Substitutions in a nanobody against ubiquitin-related modifier 1

The starting design is a nanobody that sits across the strands and neighbouring loops of its target, ubiquitin-related modifier 1 homolog, using its three CDR loops and part of its framework. Every structure and outcome here is computed, and none comes from a binding experiment.

Target sequence: MLSKSKVTVSMANSVNICLEFSGGAELLFDMVKKHDVSLPGNSQPWTIKSLLVWIKENLLKERPELFVQGDTVRPGILVLINDVDWELMGELEYQLEENDRIVFISTLHGG

Starting nanobody: EVQLVESGGGVVQPGGSLRLSCAASGFTADYDFRYWYRQAAGIERELIASISEGGGALYVDSVKGRFTISRDNSENTMYLQMNSLRAEDTGLYYCAKFVVYRSSSGGRYTTNEYWGQGTLVTVSS

The two are predicted to dock like this:
Amino acid sequence: MLSKSKVTVSMANSVNICLEFSGGAELLFDMVKKHDVSLPGNSQPWTIKSLLVWIKENLLKERPELFVQGDTVRPGILVLINDVDWELMGELEYQLEENDRIVFISTLHGG
Amino acid sequence: EVQLVESGGGVVQPGGSLRLSCAASGFTADYDFRYWYRQAAGIERELIASISEGGGALYVDSVKGRFTISRDNSENTMYLQMNSLRAEDTGLYYCAKFVVYRSSSGGRYTTNEYWGQGTLVTVSS
Repeated sequence: MLSKSKVTVSMANSVNICLEFSGGAELLFDMVKKHDVSLPGNSQPWTIKSLLVWIKENLLKERPELFVQGDTVRPGILVLINDVDWELMGELEYQLEENDRIVFISTLHGG
Repeated sequence: EVQLVESGGGVVQPGGSLRLSCAASGFTADYDFRYWYRQAAGIERELIASISEGGGALYVDSVKGRFTISRDNSENTMYLQMNSLRAEDTGLYYCAKFVVYRSSSGGRYTTNEYWGQGTLVTVSS
């Protein structure tokens, strides 16, 4: 081993991102709109699909049916990846990159 | 060019009421969400209420039942009616506007967040 440690398991596929919930979606997250999160490394790269599982397990406290349906977002939630509709970016299969900003906007409340 | 101007802050005794206004200017957007935040001295700014373009309102527990957010889309103005005020409601109150603007092609968006300068609310005897 040249430098130290082979690298023991450390930061493979870890990523730091910003999550933002707006349009009433913030209610499901204790009215906190912006979350700077560090996703831990693992054997697979992070995708939107795996991010949604992580959000459900780590941030979403109640009423998951108001945010997710099956393995995707509930109809009526707009998903933006760095200001681009996720539809153009590969939706659930988009691989997260360092410093991505992922915005979830509920468009169904109030109106 | 978007501008938000809060007004209606002042000094009031505990149990009193104030009505804050937030007049906005600028272009309409595909989605337009409005928020009230407050900031007490030494504390980070906290979101206290939000309202969708259709009038759906949400509140943090500490103000539910005492504060009412509303909006008048024809006047591009948002309000916060604050009743039963308490000393812990003292702070600088900001309005904010989050907009989503869809490009003509339909696949790209612009999101922007705009803030007012704040209006001071002091609750003291």

Numbering runs sequentially along each chain, without an antibody scheme. Target residues are always called such, and all others belong to the binder.

In CDR1, Y31 lies against target L78 and T107, F33 against target G23 and I105, and Y35 against target K33. In CDR2, S52 meets target H109 and L58 covers target G24 and L27, while framework residues L47 and V60 rest on target M31. CDR3 places F98 on target S22 and I105, pairs its backbone with target D83 and D85, and makes polar contacts through T111 and E113.

What does E113D do in CDR3, where the glutamate forms salt bridges with target K33 and K34?

Prediction: The variant outperforms the starting design in silico, and D113 is carried forward. The shorter acid reaches the same lysines, while Y35 loses a hydrogen bond to the backbone of target G23. These contacts do not explain the gain.

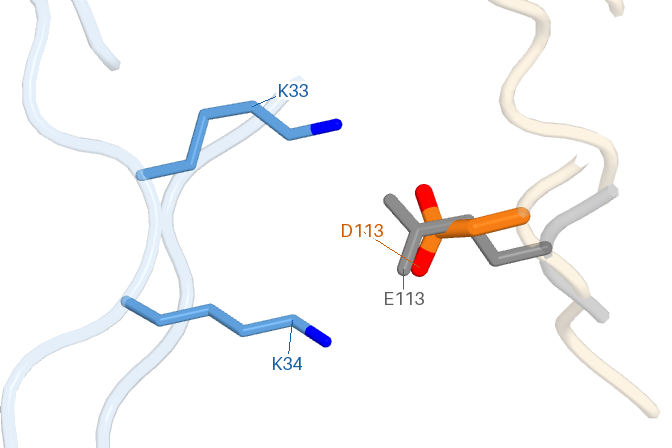
E113D beside target K33 and K34, with the old side chain gray, the new one orange and target residues blue. Each close-up shows one of several predicted models, with close polar atoms joined by dashes; the text goes by what most predictions agree on, which may be fewer bonds.

How does Y35R/G107E fare, given that Y35 leans on target K33 and G107 shares a backbone hydrogen bond with target D85?

Prediction: Predicted affinity is far lower than for the best design so far, and no reliable pose emerges. Either substitution could cause charge repulsion, since arginine arrives near a target lysine and glutamate near a target aspartate.

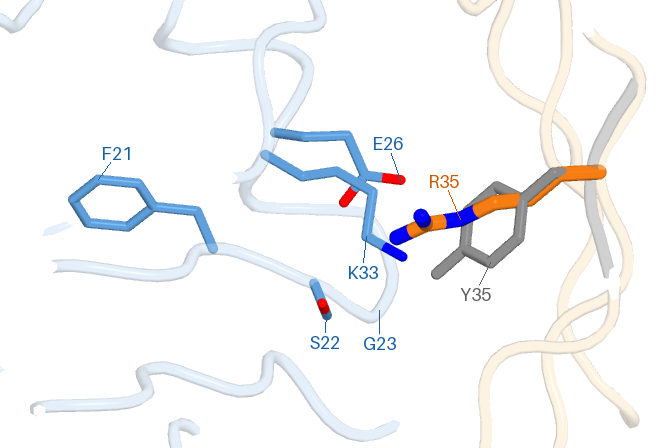
Y35R in an overlay of the two designs, with target S22, G23, E26 and K33.

What follows from G54D, at a CDR2 glycine with no steady hold on the target?

Prediction: Predicted affinity is about the same, and the substitution is not kept. D54 only grazes target H109, probably too lightly to matter by itself.

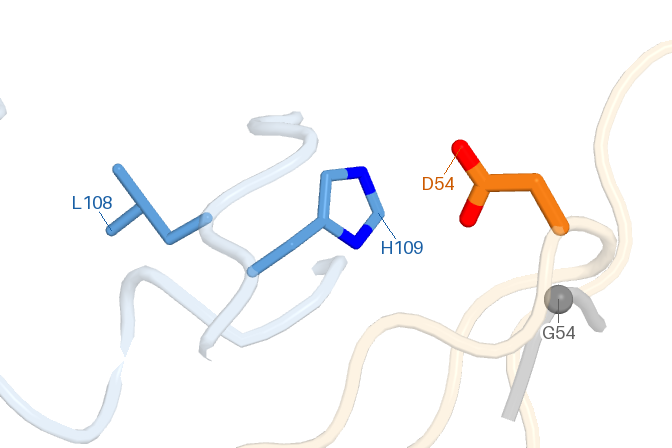
G54D with target L108 and H109.

What about G54Q/F98M, which changes that glycine along with the ring lying on target S22 and I105?

Prediction: This variant underperforms in silico, and its placement is uncertain. Flexible methionine may cover target I105 less well than a flat ring does, though the glutamine could also contribute.

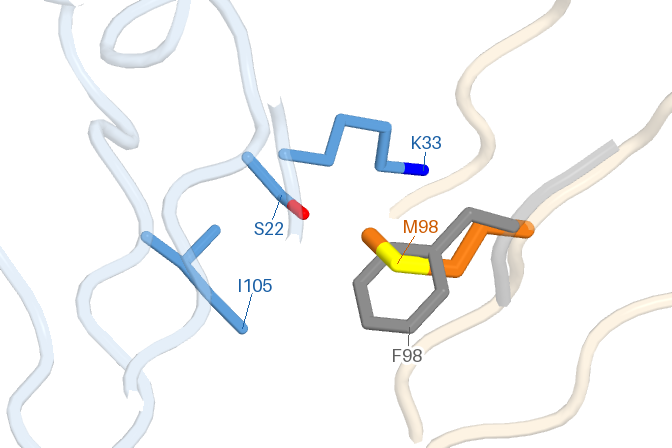
F98M with target S22, K33 and I105.

What happens with Y59A/G107L, where Y59 in CDR2 brushes target M31 and G107 pairs with the backbone of target D85?

Prediction: Predicted affinity is much lower, with no dependable pose. Leucine may hinder a backbone shape that glycine allows, or removing the tyrosine may leave CDR2 less well supported.

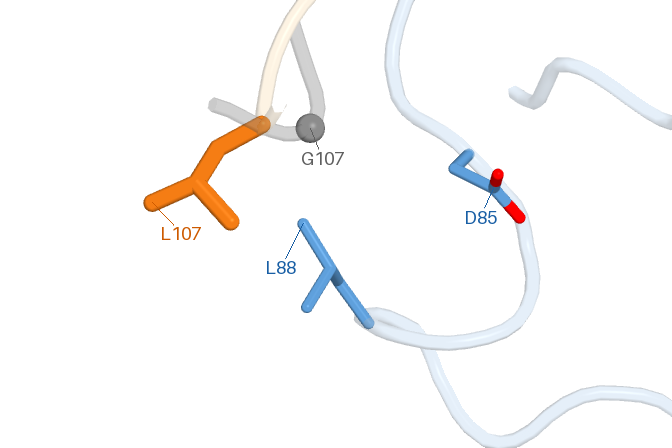
G107L with target D85 and L88.

How does L58Y do, at a leucine nestled against target G24, L27 and M31?

Prediction: It underperforms the best design so far in silico. The tyrosine's contacts cannot be assigned with confidence, but this largely nonpolar patch plausibly suits a compact aliphatic side chain better than a long ring with a hydroxyl.

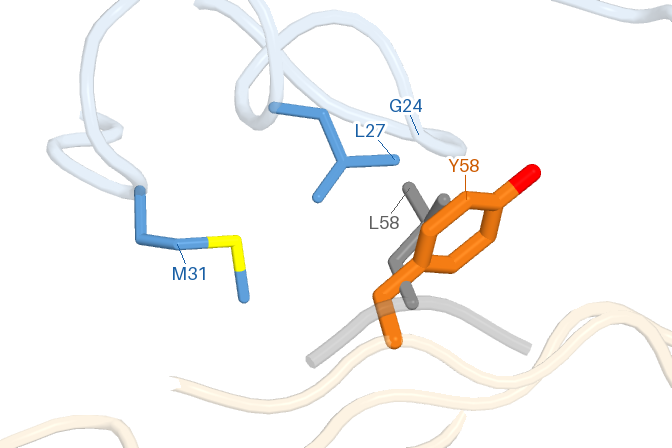
L58Y with target G24, L27 and M31.

What is the effect of Y109N, where the CDR3 tyrosine lies over target L78, L80 and D85 and pairs its backbone with target D83?

Prediction: Predicted affinity is lower, and the binder finds no settled position. A small polar amide probably cannot replace the cover that the ring gives the target leucines.

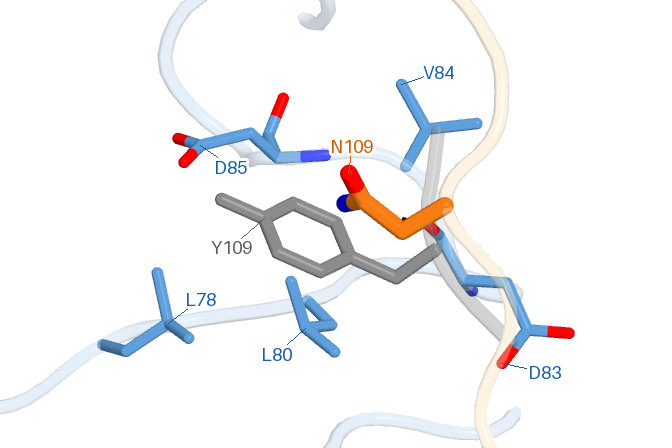
Y109N with target L78, L80, D83, V84 and D85.

And F98L/Y109R, which replaces both the ring on target S22 and I105 and the ring on target L78, L80 and D85?

Prediction: The pair underperforms in silico, leaving no trustworthy pose. Arginine might suit the nearby target aspartates, but lost aromatic packing at either position could outweigh that attraction.

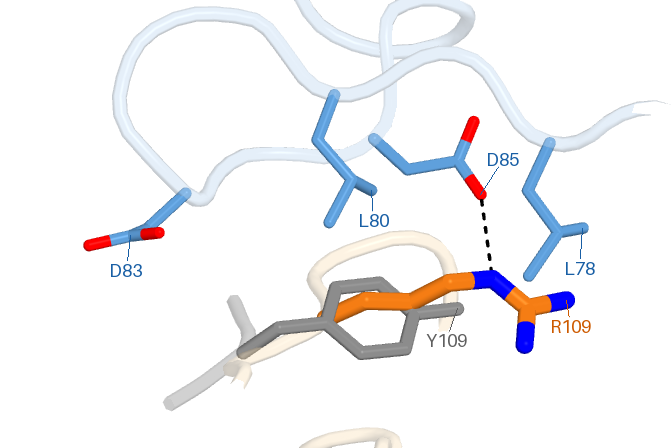
Y109R with target L78, L80, D83 and D85.

What does S52N/G54D do, at CDR2 positions that have no steady target contact in the best design so far?

Prediction: Predicted affinity is far higher, and both substitutions are carried forward with D113. N52 lightly touches target G23, G24 and H109, and D54 brushes target H109. Since G54D alone makes little difference, the gain appears to need N52, by itself or together with D54. Such faint contacts hardly explain its size, although these polar residues might steady the turn of CDR2.

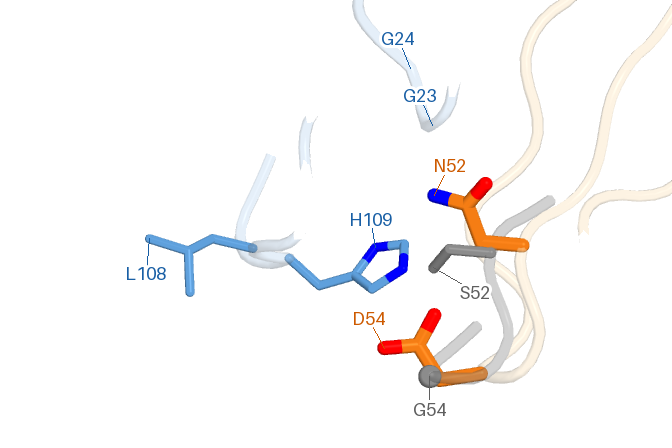
S52N/G54D with target G23, G24, L108 and H109.

How does N52V/T111R compare, when N52 skims target G23, G24 and H109, and T111 hydrogen-bonds to target D83 and R101?

Prediction: It underperforms by a wide margin in silico and cannot be placed reliably. An arginine at 111 could crowd and repel target R101, while valine removes an amide that may help shape CDR2.

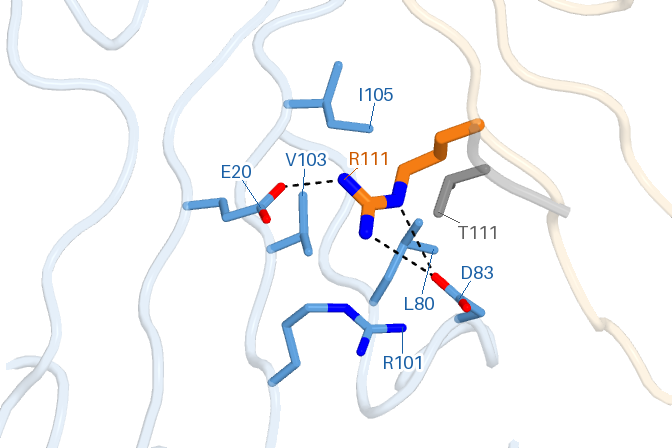
T111R with target E20, L80, D83, R101 and V103.

What comes of E53I/D54G in CDR2, where E53 has no lasting target contact and D54 just reaches target H109?

Prediction: Predicted affinity is far lower. Neither new residue holds the target, and packing against target E26 passes from L58 to L47. The direct contacts explain little. The loop may depend on D54 once N52 is present, or tolerate an exposed isoleucine poorly.

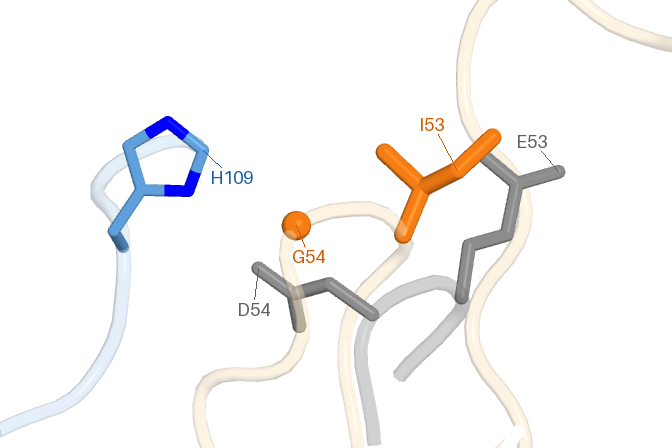
E53I/D54G with target H109.

What does D54E/Y59V change, given the light contacts of D54 with target H109 and of Y59 with target M31?

Prediction: In silico, the variant greatly underperforms the best design so far. Neither replacement keeps a steady contact, and L58 no longer rests on target E26. This suggests a disturbance of CDR2, which either substitution could cause.

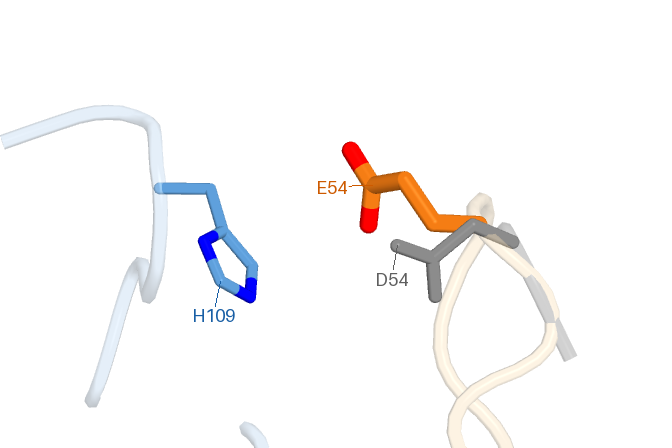
D54E with target H109.

How does S50G/G107Q fare, where S50 in CDR2 hydrogen-bonds to target E26 and G107 pairs with the backbone of target D85?

Prediction: Predicted affinity is much lower. G50 makes no steady contact, Q107 trades the backbone bond for packing on target L88, and L58 leaves target E26. Y35 now touches and hydrogen-bonds to that glutamate, and D113 regains a salt bridge to target K34 that the best design so far lacks. These gains apparently cannot offset the lost contacts.

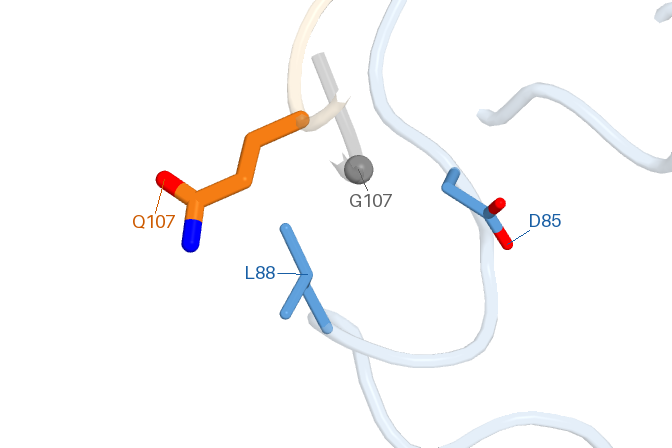
G107Q with target D85 and L88.

What about G107Y/Y109M, at the CDR3 residues that pair with the backbone of target D85 and D83, with Y109 also covering target L78 and L80?

Prediction: The variant underperforms heavily in silico, and its pose is unresolved. Losing the ring at 109 is a plausible cause, in line with the earlier variants there, but the effect of Y107 cannot be separated from it.

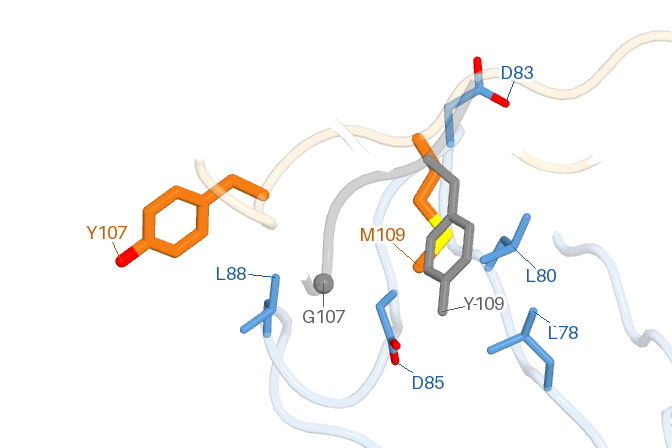
G107Y/Y109M with target L78, L80, D83, D85 and L88.

What does Y109K do alone, at the tyrosine spanning target L78, L80, D83 and D85?

Prediction: Predicted affinity is far lower, with no convincing pose. Although the target has acids here, a flexible, positively charged chain seems a poor substitute for a broad ring over the leucines.

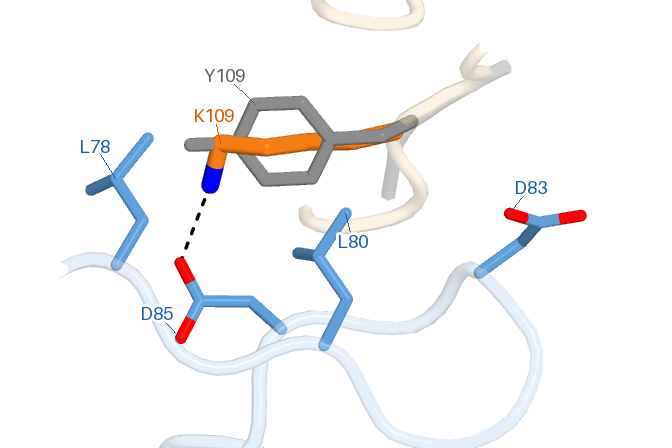
Y109K with target L78, L80, D83 and D85.

What happens with G107F/R108W, where G107 bonds to the backbone of target D85 and R108 only grazes target D83, V84 and L88?

Prediction: This variant outperforms the best design so far in silico, and both substitutions are kept. F107 lies against target D85, E87 and L88. W108 covers target L78 and D85 and hydrogen-bonds to the latter through its backbone. Y109 gives up target L78, L80 and D83, while T110 takes over the packing on target L80 and the backbone pairing with target D83. V100 also reaches target I105.

The loop thus appears to slip by one residue, preserving its backbone pairing while setting new rings on the target leucines. That may be why a large residue is accepted at 107 here, unlike in the earlier combinations, although neither substitution can be credited alone.

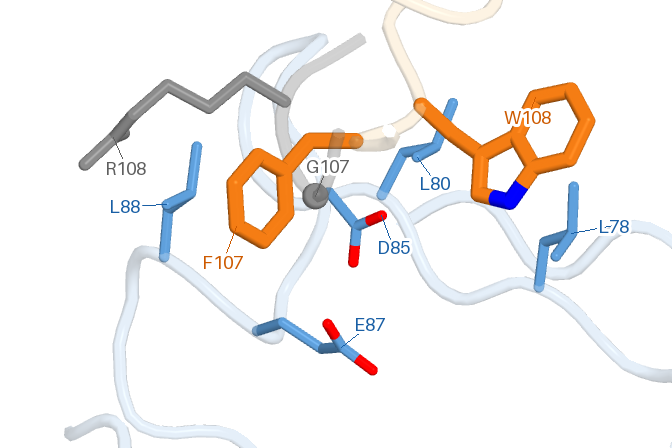
G107F/R108W in an overlay of the two designs, with target L78, L80, D85, E87 and L88.

The best design overall carries S52N/G54D/G107F/R108W/E113D. Its predicted affinity is far higher than that of the starting design, and its interface is modelled with confidence.

Final nanobody: EVQLVESGGGVVQPGGSLRLSCAASGFTADYDFRYWYRQAAGIERELIASINEDGGALYVDSVKGRFTISRDNSENTMYLQMNSLRAEDTGLYYCAKFVVYRSSSGFWYTTNDYWGQGTLVTVSS

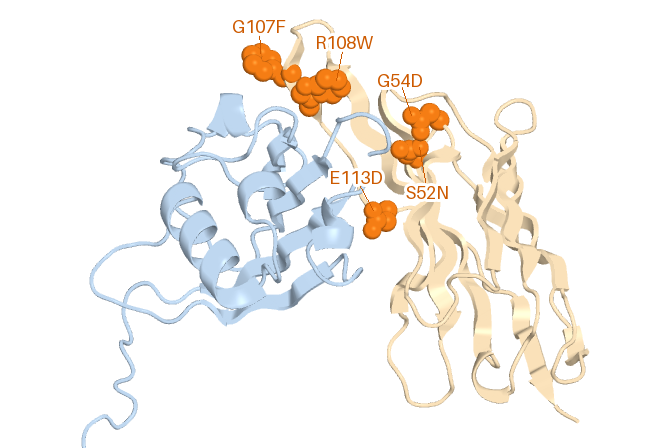
The whole final complex, with the target pale blue, the binder pale orange and the side chains that differ from the start as orange spheres.

What does this target want from a binder?

The predictions favor aromatic cover for its exposed nonpolar residues: F33 and F98 around target I105, W108 on target L78, and F107 against target L88. They also favor a CDR3 backbone paired with target D83 and D85, here through T110 and W108. Around target L27 and M31, aliphatic side chains at 47, 58 and 60 carry the interface, with leucine preferred to tyrosine at 58.

Among polar positions, the favored design keeps small hydrogen-bonding residues, S50 for target E26 and T111 for target R101. It has a short acid at 113 for target K33, even with the like charge of target E20 nearby, and it combines N52 with D54 in CDR2 despite their light contacts.

The predictions argue against replacing the ring over target L78 and L80 with a small polar or charged side chain. More tentatively, since the evidence comes from paired substitutions, they discourage arginine near target K33 or R101, loss of the rings at 59 and 98, and changes at 107 that break the backbone pairing without restoring it elsewhere.